The target was a bacterial PIN domain-containing protein. Its sequence: MYYFYFDASALVKRYTRESGSDKMLFLFSNIPLARLSCLTIGAIEVFWICVRKQNDGRITNHQFERAVTLLRGEVINTQSDFKTISVPDSLVWSSIDLIETYSLNSVDAMVLRSALDIATELRSTGDRLVLVASDQRLLRAARAEGLQVFSPEIDSQQILIDWID

The starting design was a helical minibinder of 86 residues: GLEKQIAGLAELESKVMHYWLDSPTEGQTKFFEEQKATMLAITGDPGAFSAEALNENLSADKRIMYLAMDIRKYKFKLIDELAALQ

Here is the predicted structure of the unmutated complex.
Amino acid sequence: MYYFYFDASALVKRYTRESGSDKMLFLFSNIPLARLSCLTIGAIEVFWICVRKQNDGRITNHQFERAVTLLRGEVINTQSDFKTISVPDSLVWSSIDLIETYSLNSVDAMVLRSALDIATELRSTGDRLVLVASDQRLLRAARAEGLQVFSPEIDSQQILIDWID
Amino acid sequence: GLEKQIAGLAELESKVMHYWLDSPTEGQTKFFEEQKATMLAITGDPGAFSAEALNENLSADKRIMYLAMDIRKYKFKLIDELAALQ
Repeated sequence: MYYFYFDASALVKRYTRESGSDKMLFLFSNIPLARLSCLTIGAIEVFWICVRKQNDGRITNHQFERAVTLLRGEVINTQSDFKTISVPDSLVWSSIDLIETYSLNSVDAMVLRSALDIATELRSTGDRLVLVASDQRLLRAARAEGLQVFSPEIDSQQILIDWID
Repeated sequence: GLEKQIAGLAELESKVMHYWLDSPTEGQTKFFEEQKATMLAITGDPGAFSAEALNENLSADKRIMYLAMDIRKYKFKLIDELAALQ
């Protein structure tokens, strides 16, 4: 089975209209929440992006309330099947090499490190991880580490169709 | 059969989620009632709706969100049932 791991730059597209939103809606429609995940700090980052968009006038108060209500229902919810991954100190320290190698910011390095660890665990049971992200530096680093990736802004929806089973 | 119900729910889910994302400020109650009626027509199952989607004390916006979750939940239930038959 394919599992999908989100950077906040991609996950936000489910909750506010951006380039790539239709592919995120399609992905969420075709994959059960139990096969979707992100870092806990990634969920808060999506919340912060929504706050910033409201403060900047890019979304209305009404759009903000709808976005965060759904985000809380699907992701920021201990009863949801969507998995939020904790950030222990061991993950933080093991991310340092990725910062040095790829010039990633600390959050992107932790996203990549955790994605690599999860992909290794999933492979032991015949499953695969796809990192879903929009930041080009993160996408390049992930490809260089051998991860499968999907960019909602660039990649074809046909690729998603091939991963649905 | 199950395949037709699954396809109908997938189309309905897409319609509700695009509506949600585009965030219209008028006609929410009418939209909710139309999509609820469509879900009932597809499923034939009044038990498909969560208590929250049926709660008239909630805003139309919240009821639409719960309806979207109900559609998705029911669709994946049918997908699992179809897989078990094969």

The site covered two mostly helical stretches of the target, Lys13 to Leu33 and Thr60 to Glu74, which the binder met mainly with its first and third helices. All structures and binding effects here are a model's predictions, plausible but unmeasured. Each step mutated the running best binder and was compared with it.

## Step 1: position 72

Arg72 to His, in the third helix, was computed to be strongly unfavorable. Arginine had hydrogen-bonded to the backbone of target Phe28 and Ile31 and rested against Pro32 and Leu33. The shorter histidine kept only the Phe28 bond and lay against target Ser29. Elsewhere, binder Asp61 lost its salt bridge to target Arg66.

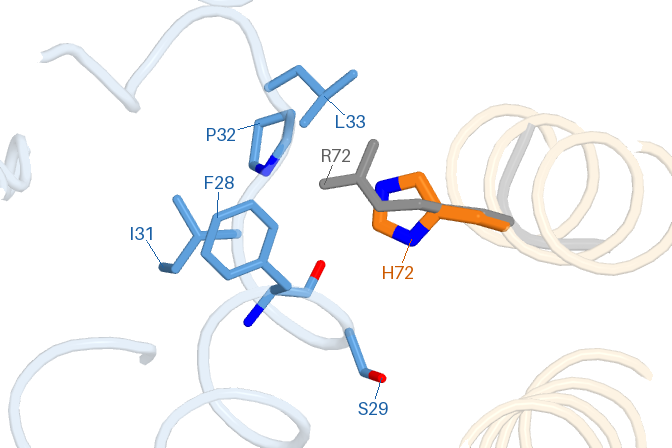
Arg72 (gray) to His (orange), with target Phe28, Ser29, Ile31, Pro32 and Leu33 (blue). Here and below, any dashes link polar atoms that lie close in one sampled model; a bond that most other predictions lack is treated as absent in the text.

## Step 2: position 65

Met65 to Ala, also in the third helix, was computed to be favorable and became the running best. Alanine still touched target Thr69 and Leu70, while binder Ser59 gained a hydrogen bond to target Glu65 and binder Trp20 reached target Ala67. Less bulk probably let the helix settle closer.

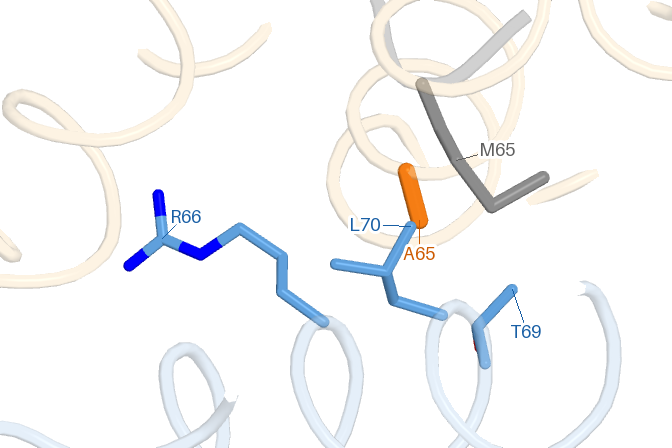
Met65 to Ala, with target Arg66, Thr69 and Leu70.

## Step 3: position 65

For Ala65 to Tyr, the computed effect was strongly unfavorable. The ring met the same target residues, Thr69 and Leu70, but binder Ser59 lost its new bond and binder Asp61 no longer nestled against target Glu65 and Arg66. Tyrosine may have propped the surfaces apart.

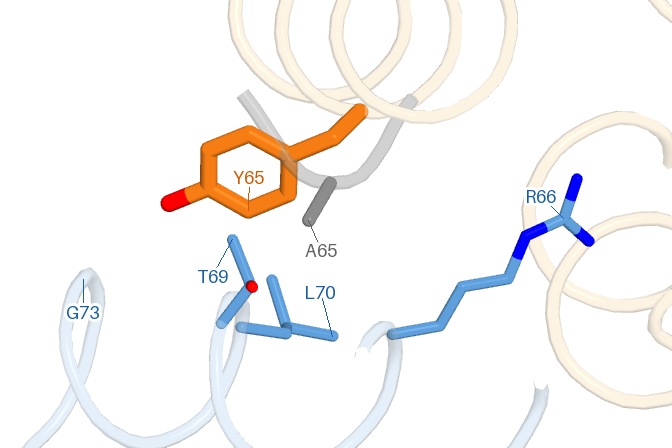
Ala65 to Tyr, with target Thr69, Leu70 and Gly73.

## Step 4: position 61

Asp61 to Leu, early in the third helix, was computed to be unfavorable. Leucine stayed against target His62, Glu65 and Arg66, but could neither hydrogen-bond to His62 nor form the salt bridge with Arg66. Binder Ser59 also lost its bond. This patch seemed to prefer a polar partner.

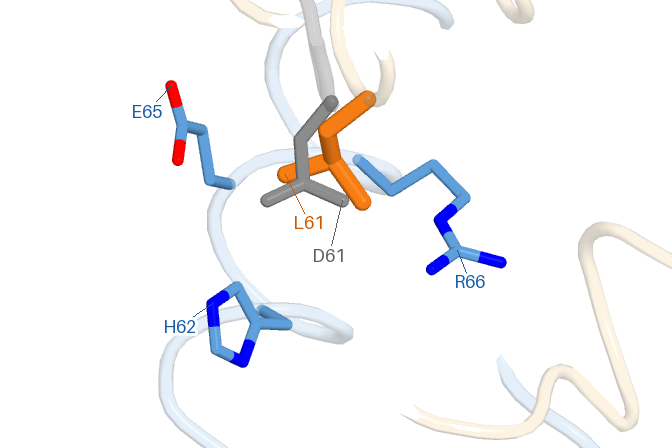
Asp61 to Leu, with target His62, Glu65 and Arg66.

## Step 5: position 72

Arg72 to Lys was computed to be neutral. Lysine, likewise long and positively charged, preserved the backbone bonds to target Phe28 and Ile31 and the contact with Leu33.

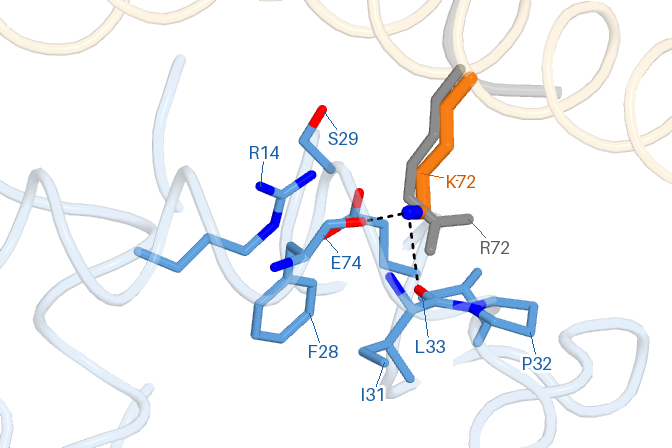
Arg72 to Lys, with target Arg14, Phe28, Ile31 and Leu33.

## Step 6: position 28

In the second helix, Gln28 to His made little computed difference. Glutamine had leaned on target His62, whereas histidine hydrogen-bonded to target Arg66. Binder Glu26 picked up contact with His62, so the exchange may have been roughly even.

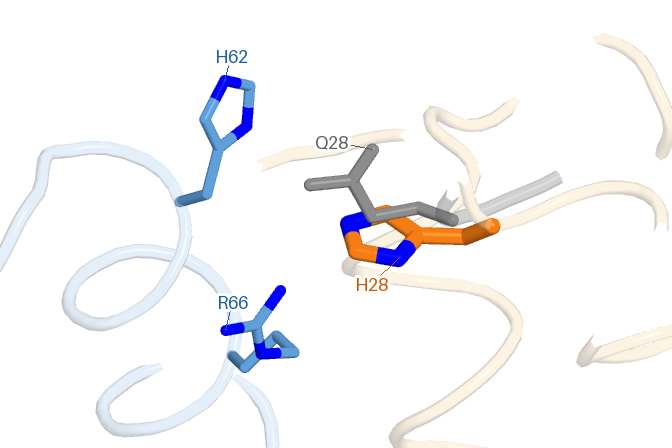
Gln28 to His, with target His62 and Arg66.

## Step 7: position 75

Lys75 to Arg, in the third helix, was computed to be neutral. Both residues hydrogen-bonded to the side chain and backbone of target Ser29. Binder Glu13 lost its hold on that serine without evident cost.

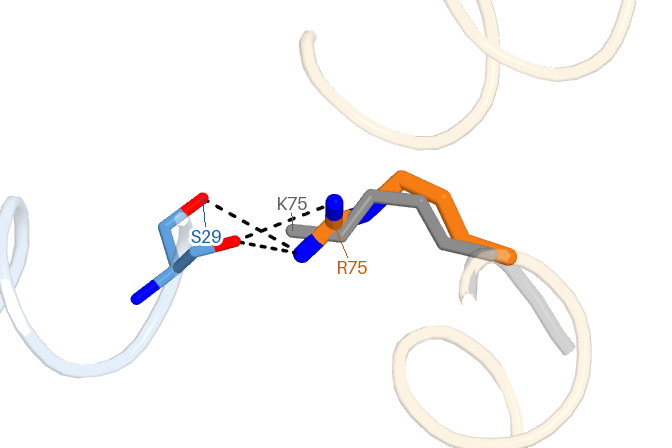
Lys75 to Arg, with target Ser29.

## Step 8: position 65

The mutation Ala65 to Leu was computed to be unfavorable. Contact with target Thr69 and Leu70 persisted, but binder Ser59 lost its bond to target Glu65 and binder Trp20 left target Ala67. Methionine, tyrosine and leucine all trailed alanine, suggesting that space was limited.

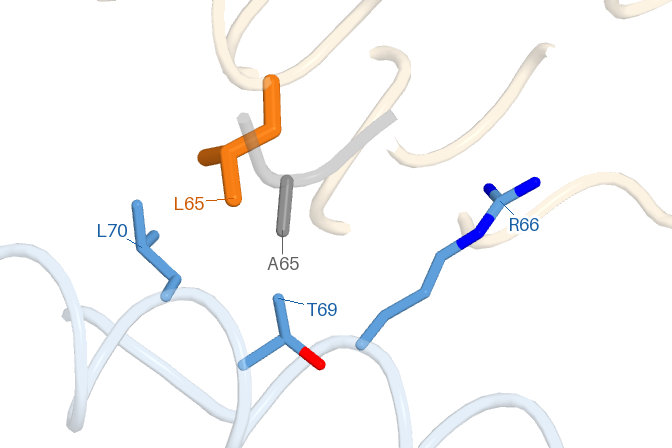
Ala65 to Leu, with target Arg66, Thr69 and Leu70.

## Step 9: positions 13 and 76

Together, Glu13 to Asp and Phe76 to Ile were computed to be unfavorable. In the first helix, aspartate kept the hydrogen bond to target Ser29 but lost the accompanying packing. In the third, phenylalanine had covered target Ser29 through Pro32, while isoleucine only grazed Pro32. Losing the ring seemed the likelier cause, though the pair was not separated.

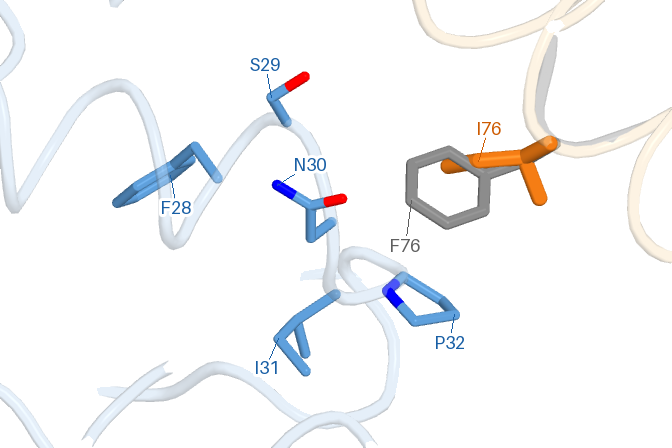
Phe76 to Ile, with target Phe28 through Pro32.

## Step 10: positions 28 and 61

Gln28 to Tyr with Asp61 to Asn was computed to be neutral. Asparagine gave up the salt bridge to target Arg66 but hydrogen-bonded to His62 and Glu65. Tyrosine stayed against target His62 and added packing and a hydrogen bond with Arg66. Either residue might have made up for the missing bridge.

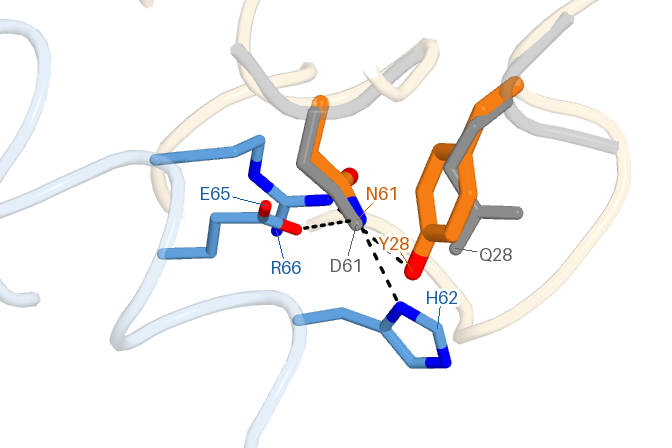
Asp61 to Asn and Gln28 to Tyr, with target His62, Glu65 and Arg66.

## Step 11: position 72

Arg72 to Ile was computed to change little. Isoleucine lost the backbone bonds to target Phe28 and Ile31 and merely brushed Arg14 and Glu74. Removing a positive charge near target Arg14 may have compensated. The contacts did not explain why isoleucine was tolerated when histidine, tried in the starting design, was not.

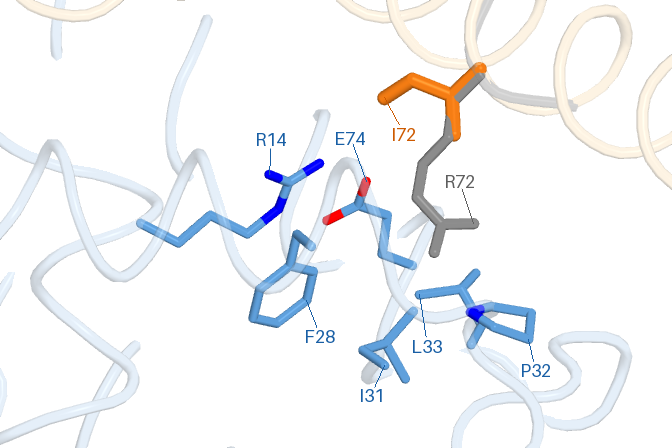
Arg72 to Ile, with target Arg14, Phe28, Ile31 and Glu74.

## Step 12: position 76

With Phe76 to Tyr, the computed outcome was unfavorable. Tyrosine added hydrogen bonds to the backbone of target Ser29 and Ile31, but its packing shrank to Pro32, and binder Lys75 lost its bond to the Ser29 side chain. Accommodating the hydroxyl may have displaced the ring.

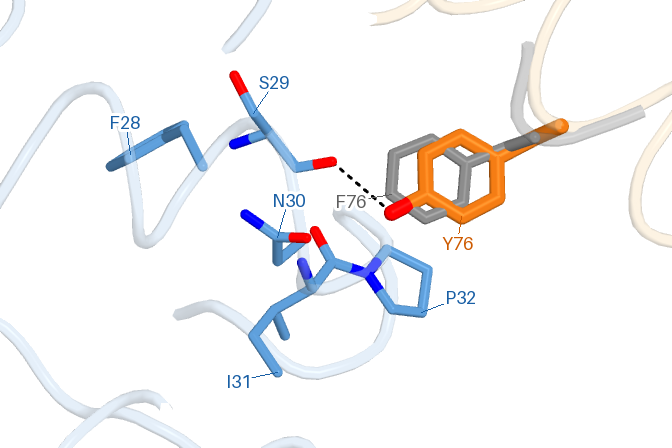
Phe76 to Tyr, with target Phe28 through Pro32.

## Step 13: positions 24 and 36

Pro24 to Glu and Lys36 to Leu were jointly computed to be neutral. In the binder's loop, Glu24 kept proline's contact with target Thr60 and added a backbone bond to it, while its neighbors gained backbone bonds to target Gln63 and Arg66. Losing proline's rigidity perhaps offset these gains. Position 36, in the second helix, made no lasting target contact either way.

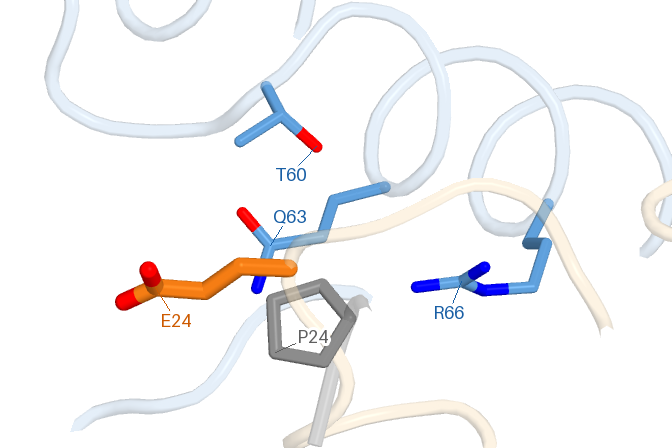
Pro24 to Glu, with target Thr60, Gln63 and Arg66.

## Step 14: position 76

Phe76 to Leu was computed to be strongly unfavorable. Broad contact with target Ser29 through Pro32 dwindled to a light touch on those two residues. Hydrophobicity alone was apparently insufficient, and this surface seemed to need a flat ring.

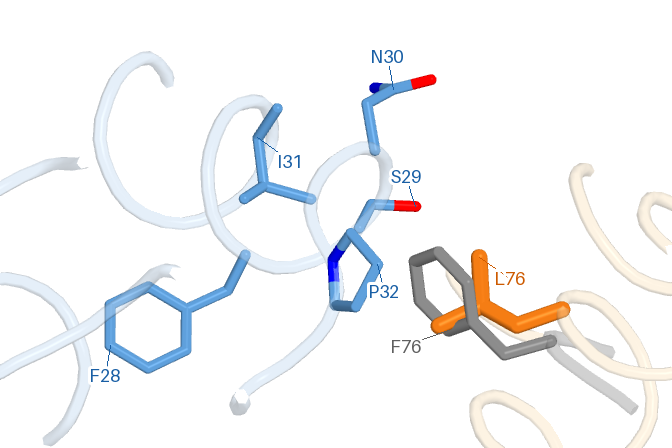
Phe76 to Leu, with target Phe28 through Pro32.

## Step 15: positions 21 and 25

Leu21 to Phe with Thr25 to Gly was computed to be favorable, and both joined Ala65 in the running best. Near the end of the first helix, phenylalanine kept leucine's contacts with target Tyr15, Thr16, Arg17 and Leu25, extended to Arg14 and Ser21, and bonded through its backbone to Gln63. In the loop, threonine had made no stable contact, and glycine only skimmed target His62. Binder Pro24 and Gln28 gained hydrogen bonds to target Thr60 and His62, respectively. Fuller packing, a more flexible loop or both could have been responsible.

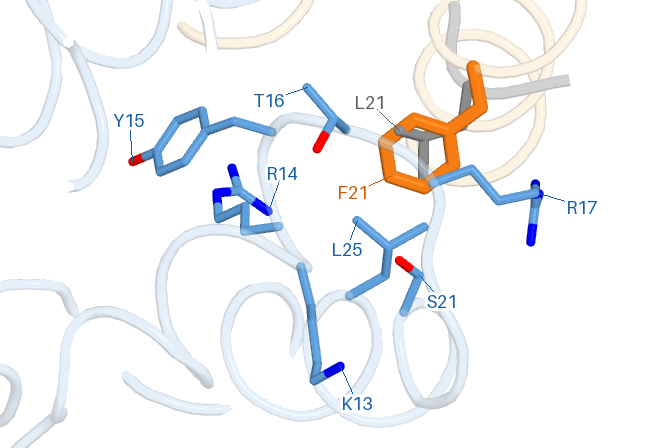
Leu21 to Phe, with target Lys13 through Arg17, Ser21 and Leu25.

## Step 16: positions 75 and 76

Combining Lys75 to Leu and Phe76 to Leu was computed to be strongly unfavorable. Leu75 could not make lysine's hydrogen bonds to target Ser29, and Leu76 retained only target Asn30 and Ile31. Since Phe76 to Leu had been costly alone, the share due to position 75 remained unclear.

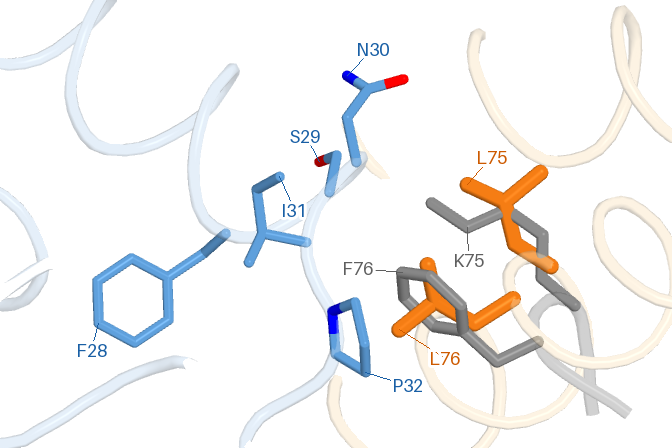
Phe76 to Leu and Lys75 to Leu, with target Phe28 through Pro32.

## Step 17: position 20

Trp20 to Ile, in the first helix, was computed to be favorable and was carried forward. Isoleucine kept the backbone bond and packing with target Arg66 but gave up Ala67 and Leu70. Binder Tyr19 gained its own backbone bond and packing with Arg66, and binder Met17 reached target Arg14. The smaller side chain probably let its neighbors sit better.

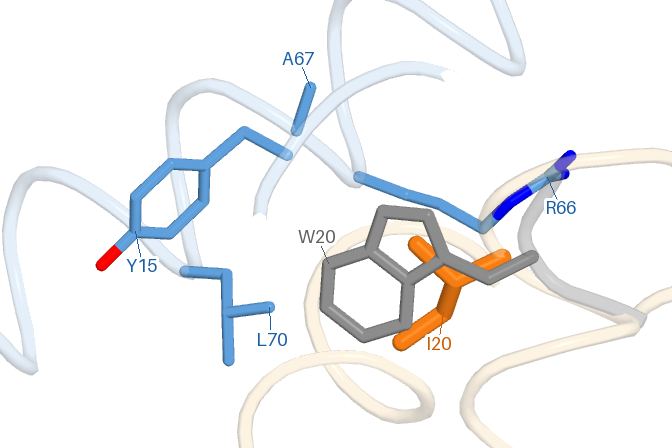
Trp20 to Ile, with target Tyr15, Arg66, Ala67 and Leu70.

## The final design

The overall best combined Trp20 to Ile, Leu21 to Phe, Thr25 to Gly and Met65 to Ala. It was computed to be far more favorable than the start, with a confidently predicted interface. Its sequence: GLEKQIAGLAELESKVMHYIFDSPGEGQTKFFEEQKATMLAITGDPGAFSAEALNENLSADKRIAYLAMDIRKYKFKLIDELAALQ

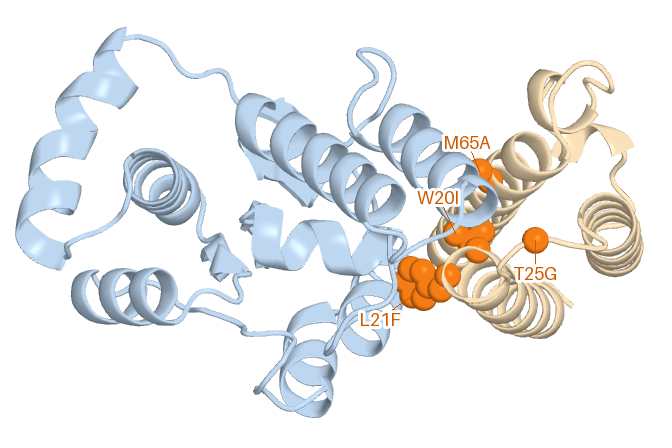
The final complex, with the target pale blue, the binder pale orange and side chains that differ from the start as orange spheres.

## What the predictions favored

On the binder's third helix, the predictions favored phenylalanine at 76, spread over target Ser29 through Pro32, and a small alanine at 65, facing target Thr69 and Leu70. Position 61 suited a polar residue able to bond with the patch around target His62 and Arg66. On the first helix, they favored isoleucine over tryptophan at 20, and phenylalanine at 21 when paired with glycine at loop position 25.

Other binder positions were more forgiving: 75 accepted lysine or arginine, 28 glutamine or histidine, and 72 arginine, lysine or isoleucine. Extra hydrogen bonds did not reliably improve predicted binding. The choices to avoid were bulk at 65, leucine at 61, histidine at 72, and tyrosine or an aliphatic side chain at 76.